Target, a DUF2058 family protein from a Pseudomonadota bacterium: MNLRDQLIKSGLATKEQAKRAERTLTKTQHQKSLEARQKKSDAALAEAEEKARLENELDEKHAEAKTKARDAQLIVQRTIDILTRGALNDPKAKDSYFFSMPDGQIAKIQVNEWQTMQLAAGHLAIAFLEGETQFVLISVENAEKVMQYHPHAIVCLHRPGKP

Starting binder, a nanobody of 124 residues: QVKLEESGGGLVQAGGSLRLSCAASERSVSRNNMAWFRQAPGAEREFVAVIGGSGSRTYYADSVKGRFTISRDNAKVTVYLQMNNLKREDTAVYFCAVSRYRIIFPPEELYNYWGQGTQVTVSS

A model of the two together, with the target as the first chain:
């Protein structure tokens, strides 16, 4: 027995009142169903739009990171080339030149007599590449290029004071 | 091709200590710069510490200086991060990274190999 029949049987509504109430309930249920489908469709569209926005933002960040990495690689490779191709180390050098590292430790490099004088005069500098056990001797001009982007690679550069 | 495996993360109370380890799968990187980075939820990844291939040159972010110590064991191709006096702001995923470039303290973009990360959570 449906609600319409129960209301008529109990005397709470006439047959016309029961039909009207049923039609109103059906219209309300239909309207709620249409509103729920529209709300679900709007939510799905908003989710898709947010997903697309996030993917585009990630793509832009990825492209920026790739460019930054490429630029950094070129700069670092140039520094490594300067230190390797510009190395002035004399493989027959017999003299030890002792110097203070930036952290205060004393290190040594093998140099010839002319290089000792040039280091003291500030015309040569000492650099270090990680993974090596030997220091690299370079010109002060090359040391200044290295210090522009990688100052920590230069471990000794005498700057004559101003007396 | 180089694989990095972090370990030692976990839950610790503020003021406590943890020691992270990161083992590399190949000796080919045993003399390379090795570093730790971290990423807190909703934040960009940030530098923590780096150690040079010789083991004698180290650099730290200001936020961890004096509390964290980076070290390495080149025979095991392993880098360590001793974290003392941990704070809530140290909560993050910690990543181990290796750079093939021989310049100490390379920019983050030049770390070629990264681990999966290990969670460190510091509770109050």
């Amino acid at each position: 027995m449906n609600l319409r029949d129960q209301l008529i049987k109990s005397g709470l509504a006439t047959k016309e009142q029961a039909k009207r109430a049923e039609r109103t309930l059906t219209k309300t249920q239909h309207q709620k169903s249409l509103e729920a489908r529209q709300k679900k469709s709007d939510a799905a569209l908003a989710e898709a739009e947010e997903k697309a926005r996030l993917e585009n933002e990630l793509d832009e960040k990825h492209a920026e990171a790739k460019t930054k990495a490429r630029d950094a690689q070129l700069i670092v490779q140039r520094t490594i080339d300067i230190l390797t191709r510009g190395a002035l180390n004399d493989p027959k050098a017999k003299d030890s030149y002792f110097f203070s590292m930036p952290d205060g430790q004393i290190a040594k490099i093998q140099v010839n007599e002319w290089q000792t004088m040039q280091l003291a005069a500030g015309h040569l500098a000492i650099a270090f590449l990680e993974g090596e056990t030997q220091f690299v001797l370079i010109s002060v001009e090359n040391a200044e290029k290295v210090m522009q982007y990688h100052p920590h690679a230069i471990v000794c550069l005498h700057r004559p004071g101003k007396p | 091709q180089v694989k990095l495996e972090e370990s030692g993360g976990g839950l610790v109370q503020a003021g406590g200590s943890l020691r992270l380890s990161c083992a590399a799968s190949e000796r080919s990187v045993s003399r390379n710069n090795m570093a730790w980075f971290r990423q807190a939820p909703g934040a960009e990844r940030e530098f923590v510490a780096v150690i040079g291939g010789s083991g004698s040159r180290t650099y730290y972010a200001d936020s961890v200086k004096g509390r964290f110590t980076i070290s390495r064991d080149n025979a095991k191709v392993t880098v360590y991060l001793q974290m003392n006096n941990l704070k809530r702001e140290d909560t993050a995923v910690y990543f181990c990274a290796v750079s093939r470039y021989r310049i100490i303290f390379p920019p983050e973009e030049l770390y070629n190999y990264w681990g999966q990360g290990t969670q460190v959570t510091v509770s109050s």

The site combined a helical face of the target, running from K68 to I80, with loops around its E130 and H152. The nanobody's CDR3 lay along the helix and reached both loops, while CDR1 and CDR2 added loop contacts. Residues are numbered sequentially along each chain, without an antibody numbering scheme. Every structure and every verdict on binding was computed, not measured. Each round modified the incumbent, the best design up to that point, and was compared with it.

## Round 1: G52T+E109Q

G52T+E109Q was predicted to weaken binding greatly. Binder G52 had only grazed target E130, but E109 had rested against target K68 and A69, forming a salt bridge with the lysine. Glutamine lacks that charge, a plausible cost, although the variant could not be docked reliably and neither substitution was isolated.

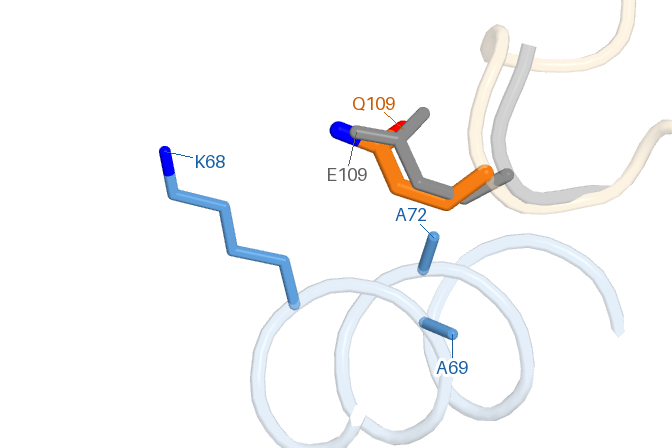
E109Q beside target K68, A69 and A72, with the old side chain gray, the new one orange and target residues blue. Only one of the repeated predictions is pictured each time, with dashes for its possible hydrogen bonds; the text goes by what most predictions agree on, which may be fewer bonds.

## Round 2: R102Y

With R102Y, the modelled interface deteriorated sharply. The binder's arginine had lain against target L129 and E130, paired its backbone with that of E130, and formed a salt bridge to E132. No dependable pose emerged for tyrosine, whose broad, rigid ring may fit poorly beside this loop.

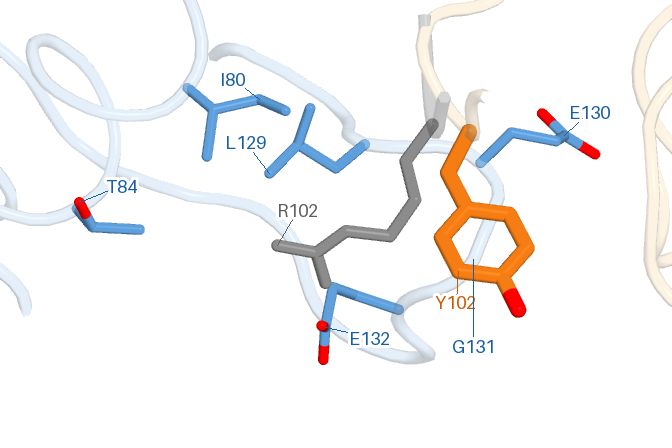
R102Y near target L129, E130 and E132.

## Round 3: N33T+G52N+E109K

N33T+G52N+E109K was far less likely to bind, by the model, and its placement was uncertain. The first two substitutions altered binder residues beside target E130. The third put a positive charge where glutamate had paired with target K68, so repulsion may have contributed.

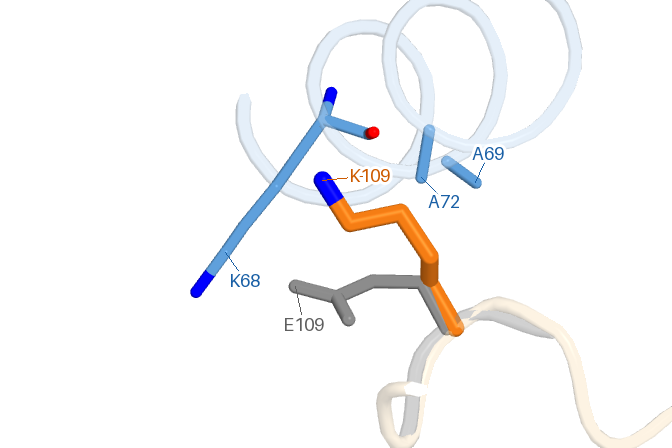
E109K near target K68, A69 and A72, with the variant laid onto the earlier pose.

## Round 4: R57L+R102P

R57L+R102P was predicted to be beneficial and became the incumbent. In CDR2, R57 had hydrogen-bonded to the backbone of target H152. Leucine instead met target M101 and F128, suitably hydrophobic partners, while binder Y59 picked up a bond to the H152 backbone.

In CDR3, proline gave up the salt bridge to target E132 but kept the backbone bond with E130 and added contact with I80. Better nonpolar packing may explain the gain, though the two substitutions share the credit.

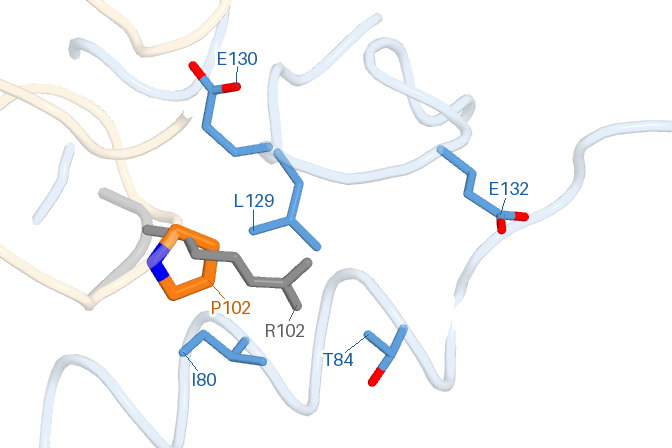
R102P among target I80, L129, E130 and E132.

## Round 5: S56G

The modelled interface improved with S56G, which was carried forward. The binder's serine had only brushed the target around Q105, whereas glycine made a backbone hydrogen bond to that residue. Nearby, binder G53 gained a bond to target Q134, and binder T58 gained bonds to target D103. Glycine's flexibility and lack of a side chain probably let CDR2 settle into these pairings.

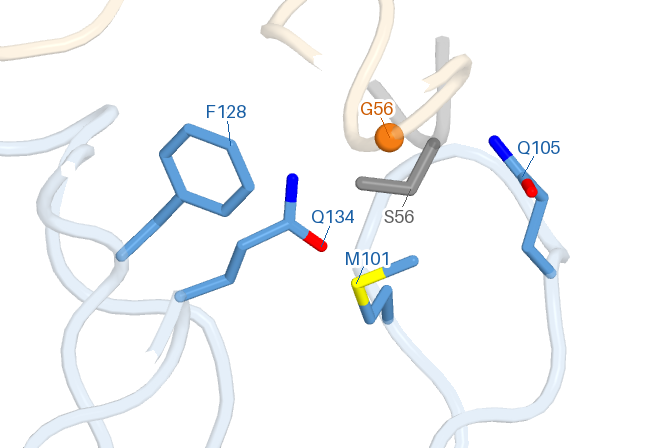
S56G near target M101, Q105, F128 and Q134.

## Round 6: G52T+P107E

G52T+P107E was predicted to be neutral, so the incumbent stayed. Threonine reached target F128, but glutamate surrendered the proline's packing against target A72 and V76 and scarcely met Y149. Hydrogen bonds to target E130 and Q134 shifted from binder G53 to S54. Gains and losses may have cancelled.

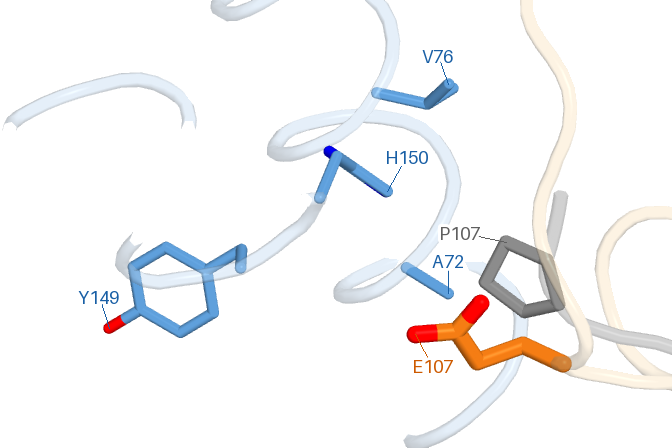
P107E near target A72, V76, Y149 and H150.

## Round 7: I104P+P106L

I104P+P106L left the modelled interface about as good as before and was not kept. Binder I104 had contacted target F128 and H152; proline met F128 and A153. Leucine at 106, previously a position without lasting contact, only skimmed target V76 and H150. Binder Y101 meanwhile lost its hold on target Q73.

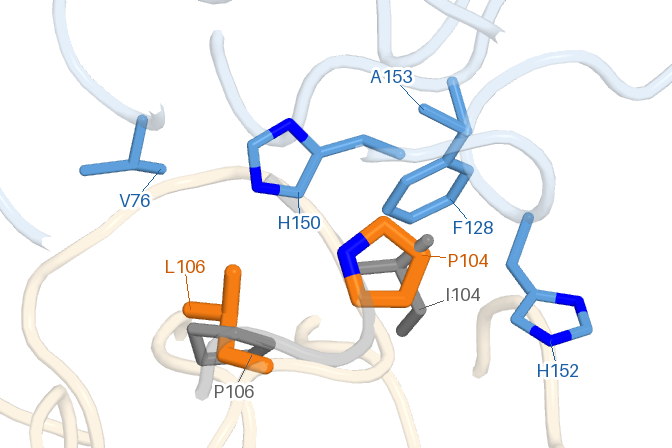
I104P and P106L near target V76, F128, H150, H152 and A153.

## Round 8: L110W

L110W was predicted to be very harmful. The binder's leucine had fitted against A72, Q73 and V76 on the target helix. Tryptophan yielded no trustworthy pose, suggesting that this spot needed a hydrophobic side chain of modest size and could not accommodate an indole ring.

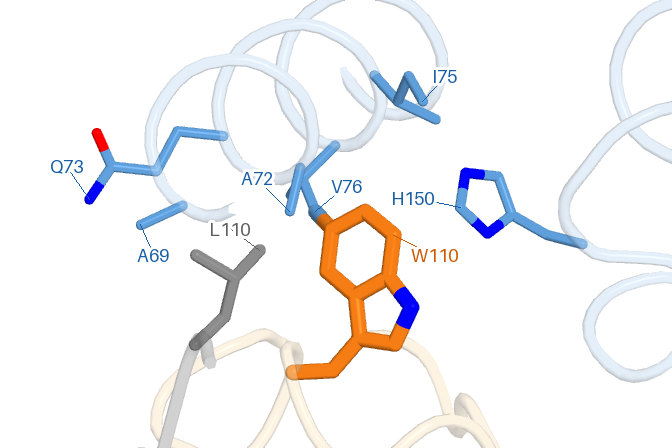
L110W beside target A72, Q73 and V76.

## Round 9: N33E+G55A

N33E+G55A made binding much less likely, by the model. Binder N33 had lightly touched target F128 and E130, and glutamate held no stable contact. Alanine at 55 gained packing on target F128, but binder G53 lost its bond to target Q134. An acid near target E130, or a less flexible CDR2 turn, could be responsible; the contacts alone did not explain so large a drop.

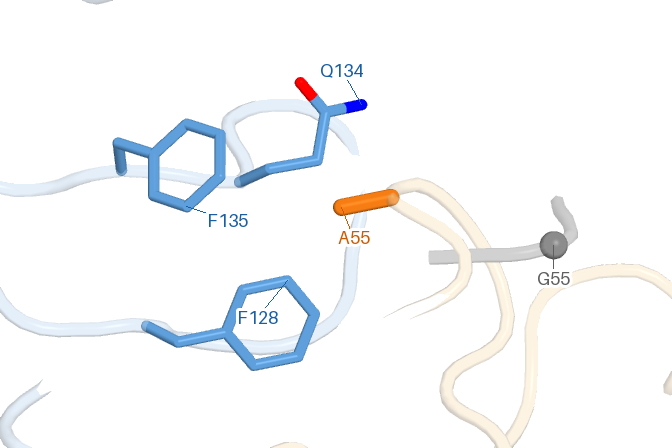
G55A near target F128, Q134 and F135, with the old binder laid onto the new pose.

## Round 10: F105V+P106L+P107E

F105V+P106L+P107E was predicted to strengthen binding and replaced the incumbent. Packing against target H152 passed from binder F105 to the new L106, leaving valine with only glancing contacts. Glutamate at 107 again gave up target A72 and V76, and binder S54 gained hydrogen bonds to target E130 and Q134. P106L and P107E had each appeared in a neutral pair, so the benefit may have required F105V or the reshaping of CDR3 by all three.

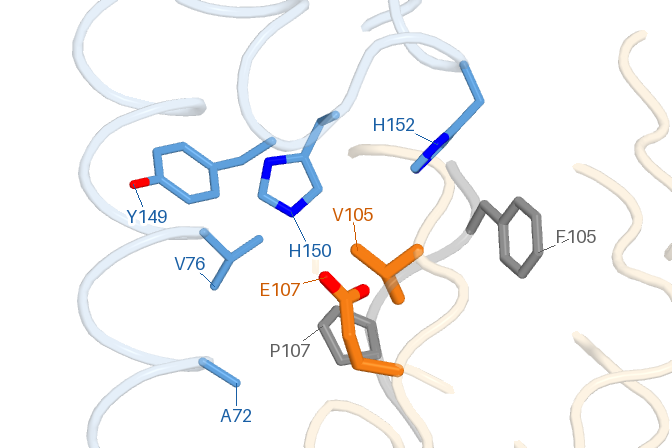
P107E and F105V near target A72, V76, Y149, H150 and H152.

## Round 11: G56H+P102H+I104Y

The modelled interface deteriorated severely with G56H+P102H+I104Y. Histidine at 56 traded the backbone bond to target Q105 for packing and a bond to target D103. Histidine at 102 left target I80 and L129 for G131 and E132, while tyrosine at 104 kept target H152 but lost F128. Three bulkier residues thus made new contacts but forfeited hydrophobic ones, a possible reason for the decline.

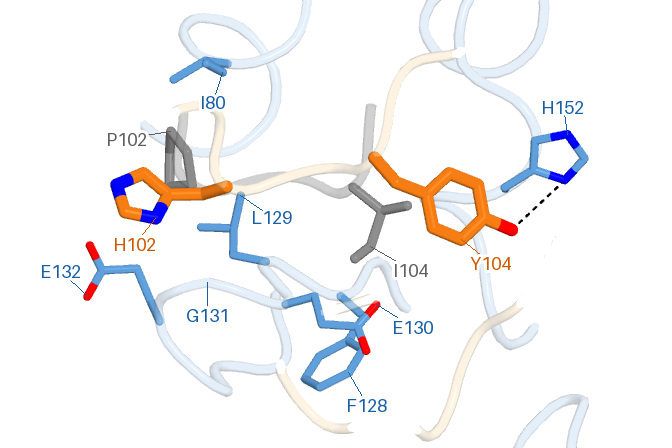
P102H and I104Y near target I80, F128, L129, E130 and H152.

## Round 12: I104L+E109D

I104L+E109D was predicted to be harmless but brought no advance. Leucine preserved packing on target F128 and the backbone bond to H152. The shorter aspartate touched target A69 but lost the salt bridge to K68. That bridge was therefore apparently dispensable here, although the negative charge may still have mattered.

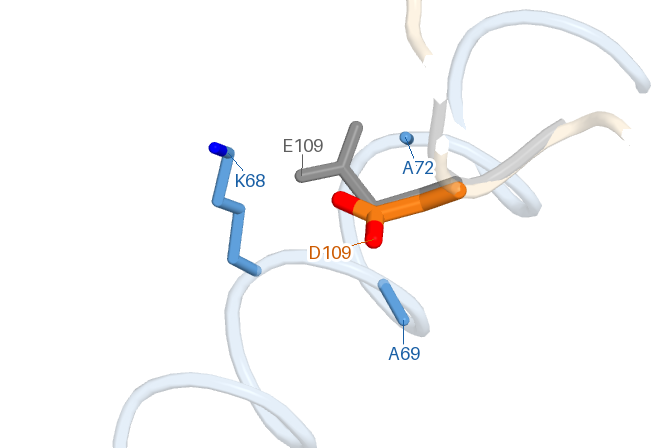
E109D beside target K68, A69 and A72.

## Round 13: S54R+P102A

S54R+P102A was about as likely to bind as the incumbent, by the model, and was set aside. Arginine lost the serine's hydrogen bonds to target E130 and Q134. Alanine shed the proline's packing but bonded through its backbone to target E130 and G131, suggesting that a small residue could serve at binder position 102.

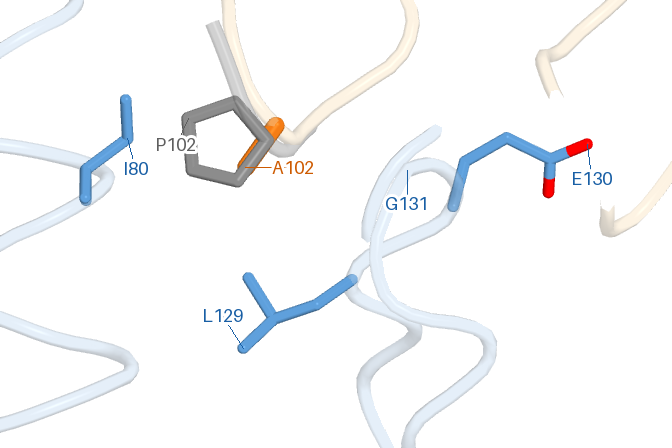
P102A near target I80, L129, E130 and G131.

## Round 14: G52T+I104P

G52T+I104P was predicted to be helpful, and both substitutions were retained. Threonine turned the glycine's faint contact with target F128 into packing. Proline lost a backbone bond to target H152 but nestled against F128, H152 and A153. Together they enclosed the target's phenylalanine from CDR2 and CDR3. Each had featured in an earlier neutral pair, so their value seemed to depend on each other or on the remodelled CDR3.

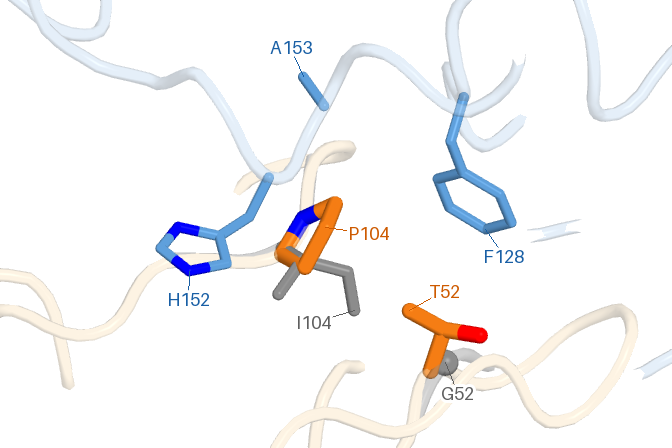
I104P and G52T around target F128, H152 and A153.

## Round 15: L57Y+E107T

The predicted effect of L57Y+E107T was negligible, and the incumbent remained. Tyrosine kept the leucine's contacts with target M101 and D103 but lost F128. Threonine at 107 made no persistent contact, where glutamate had made only slight ones, so there was little to lose.

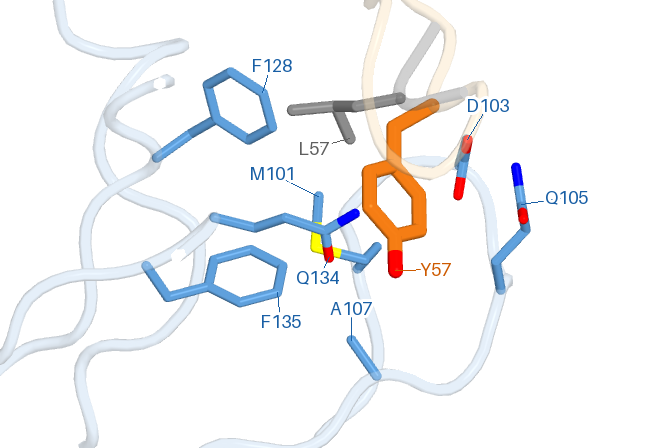
L57Y near target M101, D103, Q105 and F128.

## Round 16: G53N+P102Y

G53N+P102Y was predicted to be strongly deleterious. Asparagine pressed against target E130, which glycine had scarcely reached. Tyrosine kept the backbone bond to E130 but lost the proline's packing on target I80 and L129. Although G53N may have contributed, the result agreed with rounds 2 and 11 in disfavoring an aromatic residue at binder position 102.

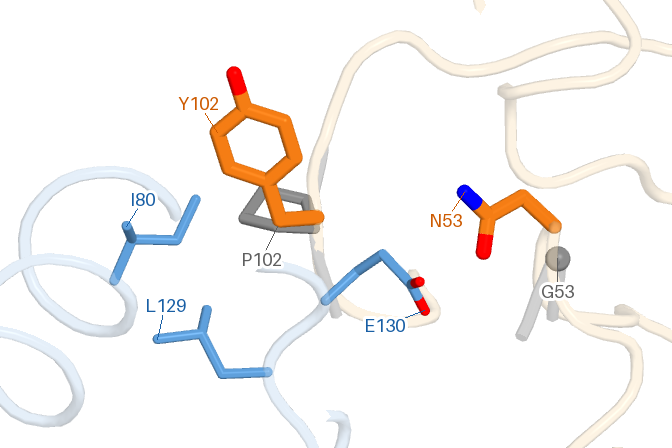
P102Y and G53N near target I80, L129 and E130.

## Round 17: S54R

S54R alone was predicted to be neutral and was not adopted. The binder's serine had hydrogen-bonded to target E130. Arginine formed a salt bridge with it and bonded to target G131, T133 and Q134. These extra polar contacts brought no clear gain, perhaps because ordering and desolvating a long, charged side chain offset them.

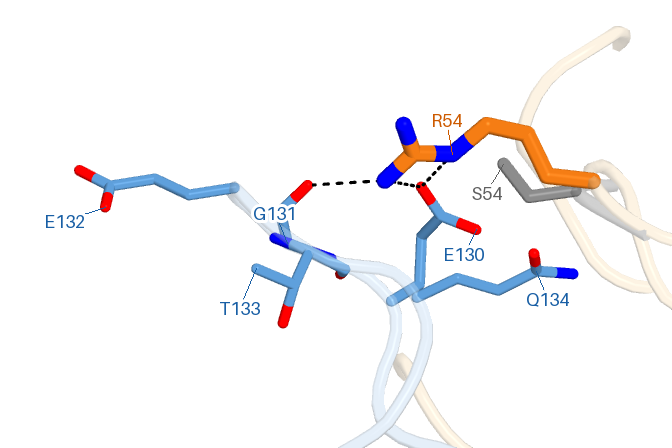
S54R beside target E130, G131, T133 and Q134.

## The resulting design

The best design came from round 14 and carried G52T+S56G+R57L+R102P+I104P+F105V+P106L+P107E. It was predicted to bind far more strongly than the starting nanobody, with a confidently modelled interface.

Its sequence was: QVKLEESGGGLVQAGGSLRLSCAASERSVSRNNMAWFRQAPGAEREFVAVITGSGGLTYYADSVKGRFTISRDNAKVTVYLQMNNLKREDTAVYFCAVSRYPIPVLEEELYNYWGQGTQVTVSS

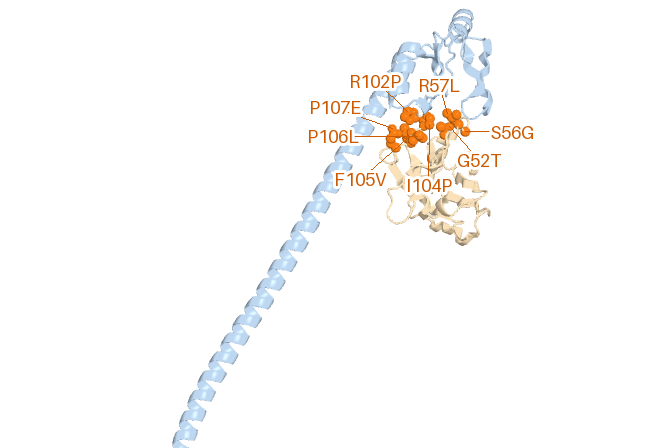
The whole final complex, with the target pale blue, the binder pale orange and side chains that differ from the start as orange spheres.

The predictions favored compact, largely nonpolar side chains at the center of the site. Binder T52, L57 and P104 surrounded target F128, with L57 extending to M101, while binder Y59, P104 and L106 covered target H152. Binder Y101, I103 and L110 met the helix around target V76, and binder position 102, next to target I80 and L129, suited proline or alanine.

Polar contacts framed this packing. Target E130 paired with the backbone of binder P102 and with binder R31 and S54. Glycine at binder position 56 allowed a backbone bond to target Q105, with T58 bonding to target D103 alongside. An acid at binder position 109 was favored near target K68.

The predictions argued most directly against aromatic residues at binder position 102 and tryptophan at 110. Removing the negative charge at 109, replacing N33, or enlarging the glycines at 53, 55 and 56 also accompanied large predicted losses, though only in combination with other substitutions.